User: The target is a bacterial nitrate reductase molybdenum cofactor assembly chaperone: MSMQQSYHALARLFEYPQEREQLLASYDALSSYLRRSGIESRAHLFGEMLENCTLAELQEDYVARFDFNPAAAPYLGHHLYGDNQKKGGYMIQVKQEYGRHDFDAPGDELPDHLGVLLAFLAHLARRGEDGFRREFIEKLVLPGINKLLGSSIERDPSPWLTLVEAAELLCSADCREEATC

The starting binder is an antibody Fv: VH: EVQLVESGGDLVKPGGSLKLSCAASGFTFDDHLMSWVRQTPDKRLEWVATIRGVEGYTYYPDTVKGRFTISRDNAKNTLYLQMSSLKSEDTAMYYCTRIELDEEFILKGMDYWGQGTSVTVSS VL: NIMMTQSPSSLAVSAGEKVTMNCKSSQSLLSQEFNLNYLAWYQQKPGQSPKLLIYWASTRESGVPDRFTGSGSGTDFTLTISSVQTEDLAVYYCHQHGLNYPWTFGGGTKLEIK

Modelled complex:
Amino acid sequence: MSMQQSYHALARLFEYPQEREQLLASYDALSSYLRRSGIESRAHLFGEMLENCTLAELQEDYVARFDFNPAAAPYLGHHLYGDNQKKGGYMIQVKQEYGRHDFDAPGDELPDHLGVLLAFLAHLARRGEDGFRREFIEKLVLPGINKLLGSSIERDPSPWLTLVEAAELLCSADCREEATC
Amino acid sequence: EVQLVESGGDLVKPGGSLKLSCAASGFTFDDHLMSWVRQTPDKRLEWVATIRGVEGYTYYPDTVKGRFTISRDNAKNTLYLQMSSLKSEDTAMYYCTRIELDEEFILKGMDYWGQGTSVTVSS
Amino acid sequence: NIMMTQSPSSLAVSAGEKVTMNCKSSQSLLSQEFNLNYLAWYQQKPGQSPKLLIYWASTRESGVPDRFTGSGSGTDFTLTISSVQTEDLAVYYCHQHGLNYPWTFGGGTKLEIK
């Protein structure tokens, strides 16, 4: 599995669960990349949840965690700025980068949703835009992920949180990667 | 080139045990779900077991659950099927298969099959 | 468990003729999220292992000739060979995957060339 595939897999896992086997396949791709890259994560707790829960249970947990809990909802603009006027500027900046890089964000999701941001990182990796991807992560993604982790850790240990942790680990590893050749 | 080579098929008596092996090459073994599929003498195909790439979760139909164990050694690129409490209806050609996914992680099918290894369960 | 029923069990045709064979599942194989069917077709020539021909009901695997066409959705699926060639002598199997374990195969359709 490649870095592009790992970002894409993780983006899929942040979507509302609709097919349990597709979620398992996405999780396997993420897990394979993390292990091959030597990245130690707690994402196996999410894998255990996928194996042991029905689709209906996964859907209920997703809604309870992400739709009805503002402290854990994966919208990075909210975690960075709350309702501060700077949130609007962040949202505009992110949408502008999507347009500049020919990224078609999922139609009805907000641009600062972590899953959409991860799909954009996969898009940039596929295009070989490594320098920009690392700058975008450092400035526009990691700060928001760290805020989300900070508030979520204090409130409720959930297997969904281990996916947010995995996103941090992938993004941090990506930013530290040096050119080799 | 992708290659799957099964071995370990034999003639065994009912109640006996046998371990099949499948040597995989030409692809990143850890990245793929692997399965065993058997073909009985009447030419019917039956799915026997699937194992996930990294976490090692396993799946079986009721016909073999509790009697067969699928496993993998990712360091050796080898898939195994441990069979026990063998019955005459387990007589078949056993195929090692690779599961293929698309870029969206949607299952396509079993894109590579080995040549098979023959298991006969007879008194 | 999803039962897969193929028909006919066998048929014989002359080279150049069109062949149609059917596969029916006891439950829908349609993914509403992806709008595709978890149905594959396999070809097994005499003395050989099965080979994937078609996945998602209608998508040809790489290297599969255009004369093979998969169609259908939900519970009813068809494999069509538009102009049968002598090398198409085989047993053809449909297979469902992805939605529910256990994964199950149809009983096969044996194609003979006169």

Where do they meet?

Advisor: On a mostly helical face of the target. Structures and binding outcomes here are all computed, not measured. H: and L: mark the antibody's heavy and light chains, each numbered sequentially, and unprefixed residues are the target's.

H:F105 lies across H8, A9, A25 and A29. H:R52 forms salt bridges with E21 and D28, H:D31 pairs with R36, and the light chain's CDR-L1 gathers around E19.

User: What affinity change is expected from H:I106V, L:L99M and L:Y101I?

Advisor: A large predicted decrease. The original residues, in CDR-H3 and CDR-L3, only graze Q22, E19 and E21, respectively. The variant has no reliable pose, and such light contacts don't explain why.

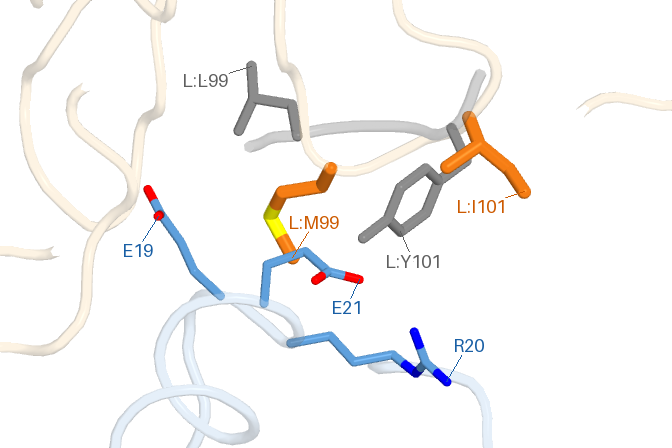
L:L99M and L:Y101I overlaid on the earlier pose near E19, R20 and E21, with old side chains gray, new ones orange and target residues blue. Here and below, any dashes link polar atoms that lie close in one sampled model; only those that persist from model to model count as bonds in the text.

User: Do H:R52A, H:V54K and H:F105R give the target a stronger partner?

Advisor: No, a much weaker one is predicted, with no trustworthy placement. Alanine cannot replace H:R52's salt bridges. Lysine brings a positive charge where H:V54 rests against S32 and R35, and arginine brings another to H:F105's alanine-rich patch. Any of these could hurt.

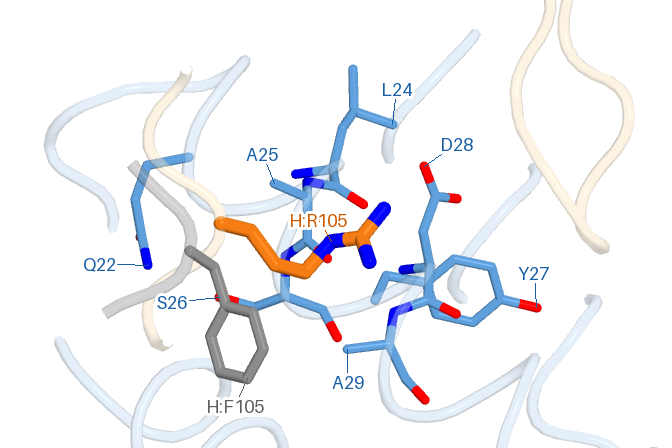
H:F105R overlaid on the earlier pose near Q22, A25, S26 and A29.

User: Can the H:D30E, H:E103I and H:F105Y variant out-bind the working design, which is still the starting one?

Advisor: No, it is predicted to fall far short. H:D30 brushes S32 and H:E103 brushes H8, while H:F105 is closely surrounded. Tyrosine's extra hydroxyl may not fit there, but without a dependable pose that is a guess.

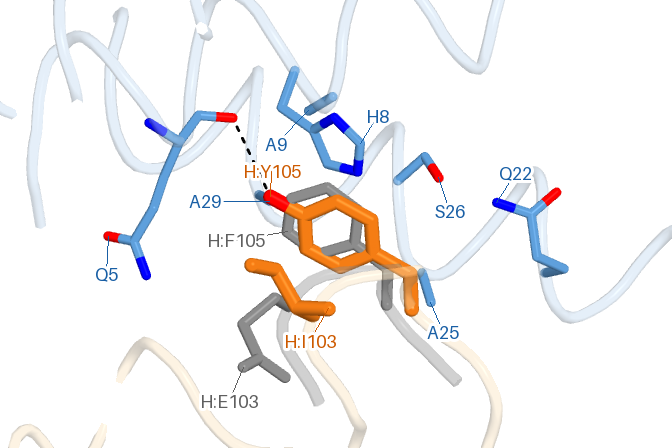
H:F105Y and H:E103I, with Q5, H8, A9, A25 and A29.

User: Is the design with H:L33I, H:R52Y and H:F105L going to bind worse?

Advisor: Yes, worse in the prediction. H:Y52 still lies against L24 and D28 but loses the arginine's salt bridges and its hydrogen bond to the L24 backbone. H:L105 reaches only A9 and A29, and H:I33 grazes A25 instead of D28. H:Y59 also lets go of E51. New hydrogen bonds from the CDR-H2 backbone to D28 apparently don't compensate.

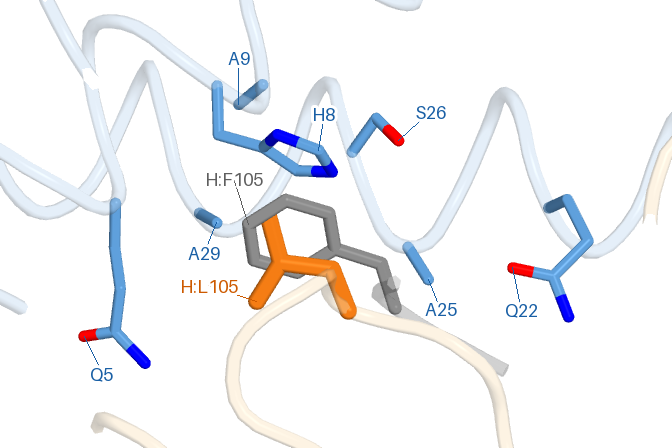
H:F105L, with H8, A9, A25 and A29.

User: Do H:R52Y, H:F105G and L:N100K make the binder stick better?

Advisor: No, modelled binding is far worse, and no pose is convincing. Tyrosine again removes the charge facing E21 and D28, while glycine removes the ring and may loosen CDR-H3. L:N100 has no stable contact to lose.

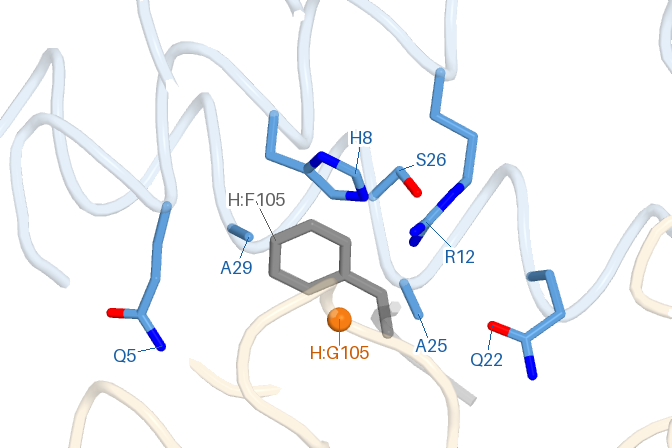
H:F105G, with H8, R12, Q22, A25 and A29.

User: What is the expected change with H:R52L, H:Y59I and H:I106K?

Advisor: A large drop in predicted affinity, with the placement unresolved. Leucine cannot pair with E21 or D28, and isoleucine lacks the hydroxyl that H:Y59 offers E51. Greasy side chains plausibly suit these acids poorly. The lysine beside Q22 has an unknown effect.

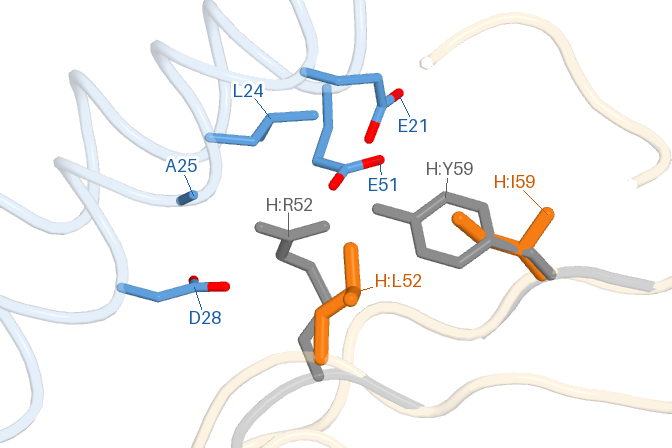
H:R52L and H:Y59I overlaid on the earlier pose near E21, L24, D28 and E51.

User: Would H:L33D, H:F105L and L:Y101K make a stronger partner?

Advisor: No, a far weaker one by prediction, with no reliable pose. H:L33 sits near D28, so aspartate there may be repelled. Leucine replaces the broad H:F105 ring, and lysine, although it could complement E21, doesn't rescue the combination.

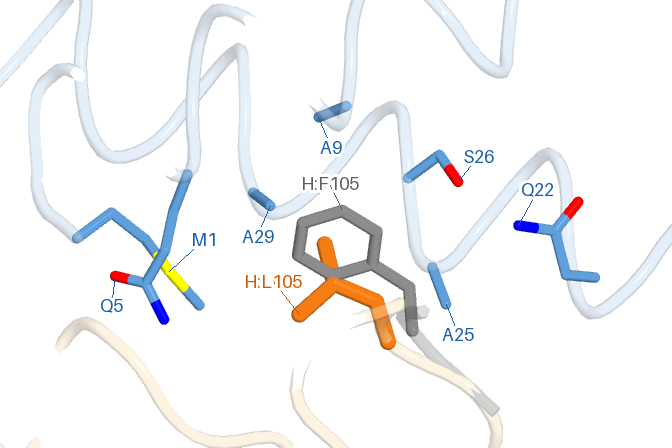
H:F105L overlaid on the earlier pose near Q5, A9, A25 and A29.

User: Can H:D31I, H:F105Y and L:G98L together beat the working design?

Advisor: No, they fall well short in the model, which cannot place the binder with confidence. Isoleucine gives up H:D31's salt bridge to R36, and its side chain cannot hydrogen-bond to M1 or S32. The tyrosine, or leucine's bulk where L:G98 skims E21, may add crowding.

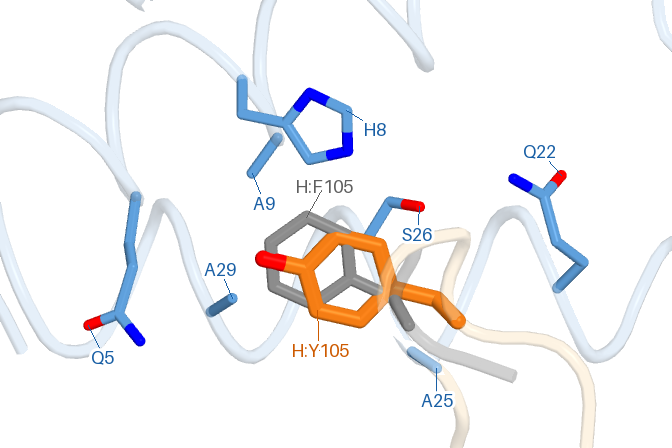
H:F105Y, with Q5, H8, A9, A25 and A29.

User: Will H:G53A, L:S31N and L:W103Y bind the target worse?

Advisor: No, better, according to the prediction, so this becomes the working design. H:A53 and L:Y103 lightly touch D28 and E21, where their predecessors make no steady contact. However, L:N31 loses the serine's hydrogen bond to E19. L:E33 loses its salt bridge with R12, though it also moves away from the like-charged E15. These contacts don't clearly explain the gain. Alanine may steady CDR-H2, but no single swap can take the credit.

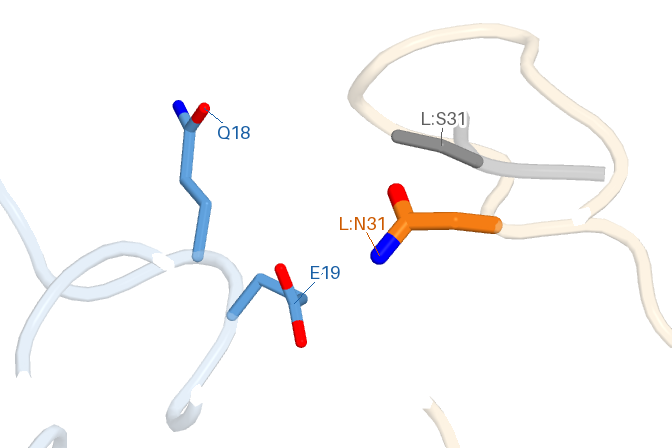
L:S31N, with Q18 and E19.

User: Do H:V54T, H:F105Y and L:Y101F improve binding from there?

Advisor: No, computed binding is far worse, with no credible pose. The swaps look conservative: a hydroxyl appears where H:V54 meets S31 and S32, another appears on H:F105, and one disappears near E21. H:F105Y has now accompanied a large loss each time, which suggests a poor fit, although it never appears alone.

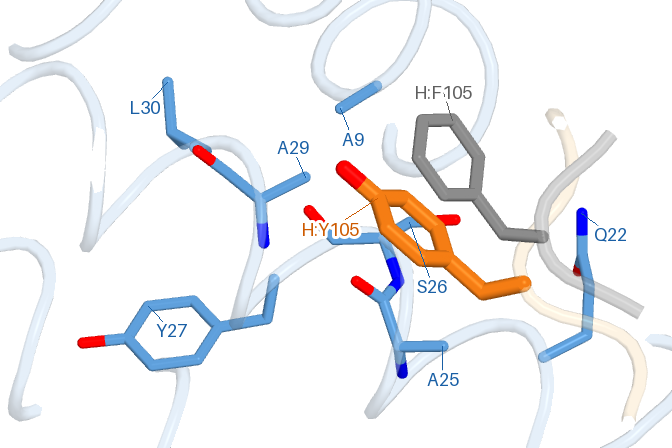
H:F105Y overlaid on the earlier pose near A9, A25, S26 and A29.

User: What change should I expect from H:F105A, L:N31S and L:Q32E?

Advisor: A predicted increase, and all three swaps are carried forward. The ring's packing disappears, but the H:A105 backbone now hydrogen-bonds to R12 and Q22. Nearby, the H:D102 backbone bonds to Q5, and H:L101 moves from A25 to M1. The restored L:S31 regains its bond to E19, which L:E32 only brushes. H:D31 and H:E55 lose their bonds to S32 and S31.

So the ring is dispensable. A small side chain may let CDR-H3 settle with its backbone against the target. The earlier glycine design fares badly, but glycine is more flexible and that design also lacks H:R52.

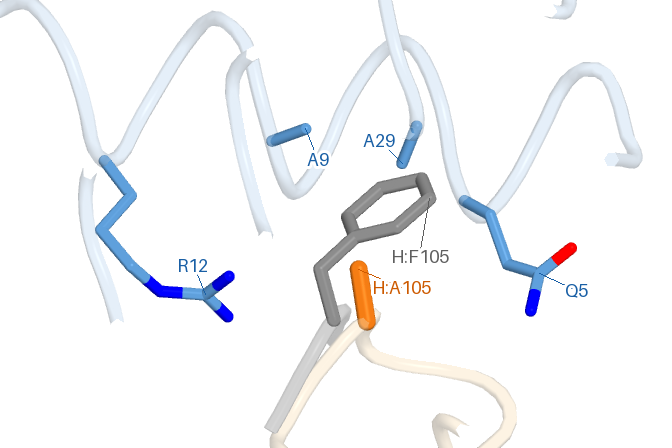
H:F105A, with the old binder overlaid on the new pose near Q5, A9, R12 and A29.

User: Do H:Y57K, L:S31Y and L:G98K give the target a stronger partner?

Advisor: No, a much weaker one is expected, and its placement is uncertain. Lysines near E51 and E21 look attractive by charge, but one replaces the H:Y57 ring resting on E51 and the other fills a glycine position. Tyrosine may also be too long to reproduce L:S31's bond to E19.

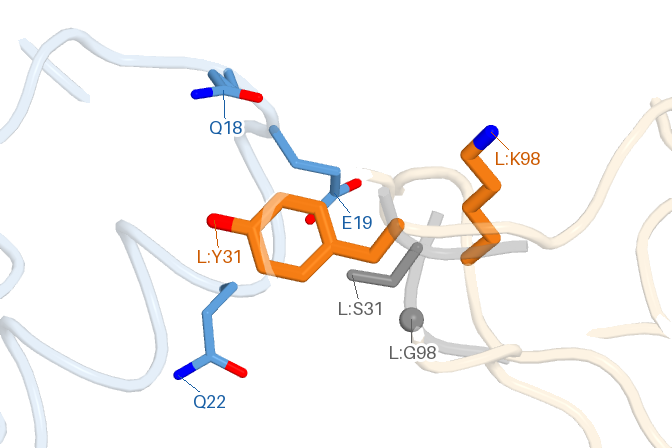
L:S31Y and L:G98K, with Q18, E19 and Q22.

User: Can H:R52P, L:E32S and L:Y103L out-bind the working design?

Advisor: No, the prediction falls short. H:R52 by now bridges D28 and E51 and bonds to the L24 backbone, whereas proline merely rests against D28. H:E55 loses Y27, and H:Y59 loses its bond to E51. There are gains: L:S32 bonds to Q18, L:L103 presses against E21, H:D30 pairs with R36, and the CDR-H2 backbone bonds to D28. They seem not to make up for the arginine.

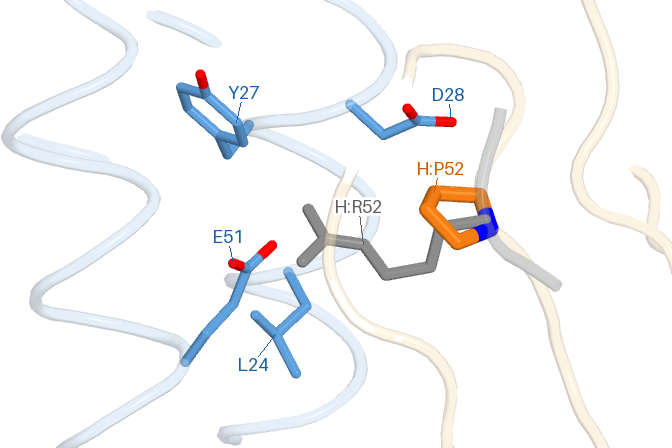
H:R52P, with L24, Y27, D28 and E51.

User: Is the H:A53G, L:F34N and L:Y103W variant going to bind worse?

Advisor: Yes, far worse in the model. L:F34 covers R12, E19 and Q22, while asparagine holds none of them. L:Y38 stops leaning on E19 and H:A105 loses its bond to R12, despite new bonds from L:E32 to E19 and L:Y38 to Q22. The lost ring is a plausible cause, but the other swaps undo parts of an earlier gain, removing light contacts with D28, S32 and E21.

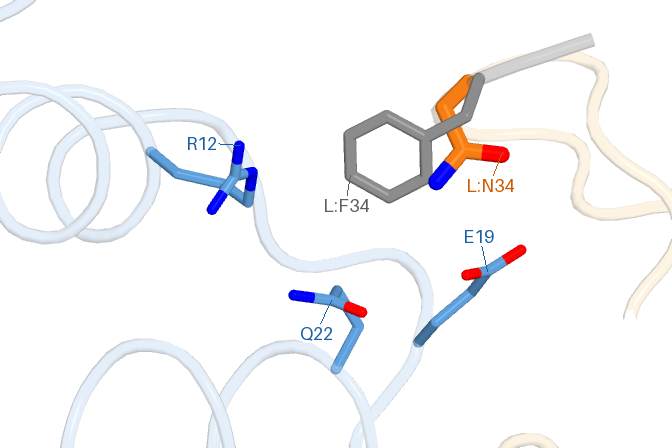
L:F34N, with R12, E19 and Q22.

User: Which design is best overall?

Advisor: The one carrying H:G53A, H:F105A, L:Q32E and L:W103Y: VH: EVQLVESGGDLVKPGGSLKLSCAASGFTFDDHLMSWVRQTPDKRLEWVATIRAVEGYTYYPDTVKGRFTISRDNAKNTLYLQMSSLKSEDTAMYYCTRIELDEEAILKGMDYWGQGTSVTVSS VL: NIMMTQSPSSLAVSAGEKVTMNCKSSQSLLSEEFNLNYLAWYQQKPGQSPKLLIYWASTRESGVPDRFTGSGSGTDFTLTISSVQTEDLAVYYCHQHGLNYPYTFGGGTKLEIK

It is predicted to bind far better than the start, with a confidently modelled interface.

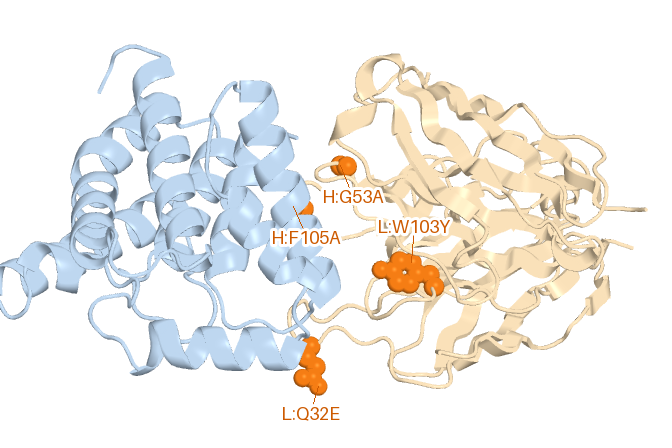
The whole final complex, with the target pale blue, the binder pale orange and side chains that differ from the start as orange spheres.

User: What does this target want from a binder?

Advisor: The predictions favor matched charges: H:R52 against D28 and E51, and H:D31 against R35 and R36. They favor aromatic rings at H:Y57 and H:Y59 beside E51, and at L:F34 across R12, E19 and Q22. E19 takes hydrogen bonds from the hydroxyls of L:S31 and L:Y38. Alanine suits H:105, where the backbone binds R12 and Q22, and the best design also keeps H:A53 and L:Y103.

They disfavor replacing H:R52 with an uncharged residue, putting tyrosine at H:105, removing the L:F34 ring, or adding lysines simply because an acid is near. Every swap comes in a group, so each preference is an inference.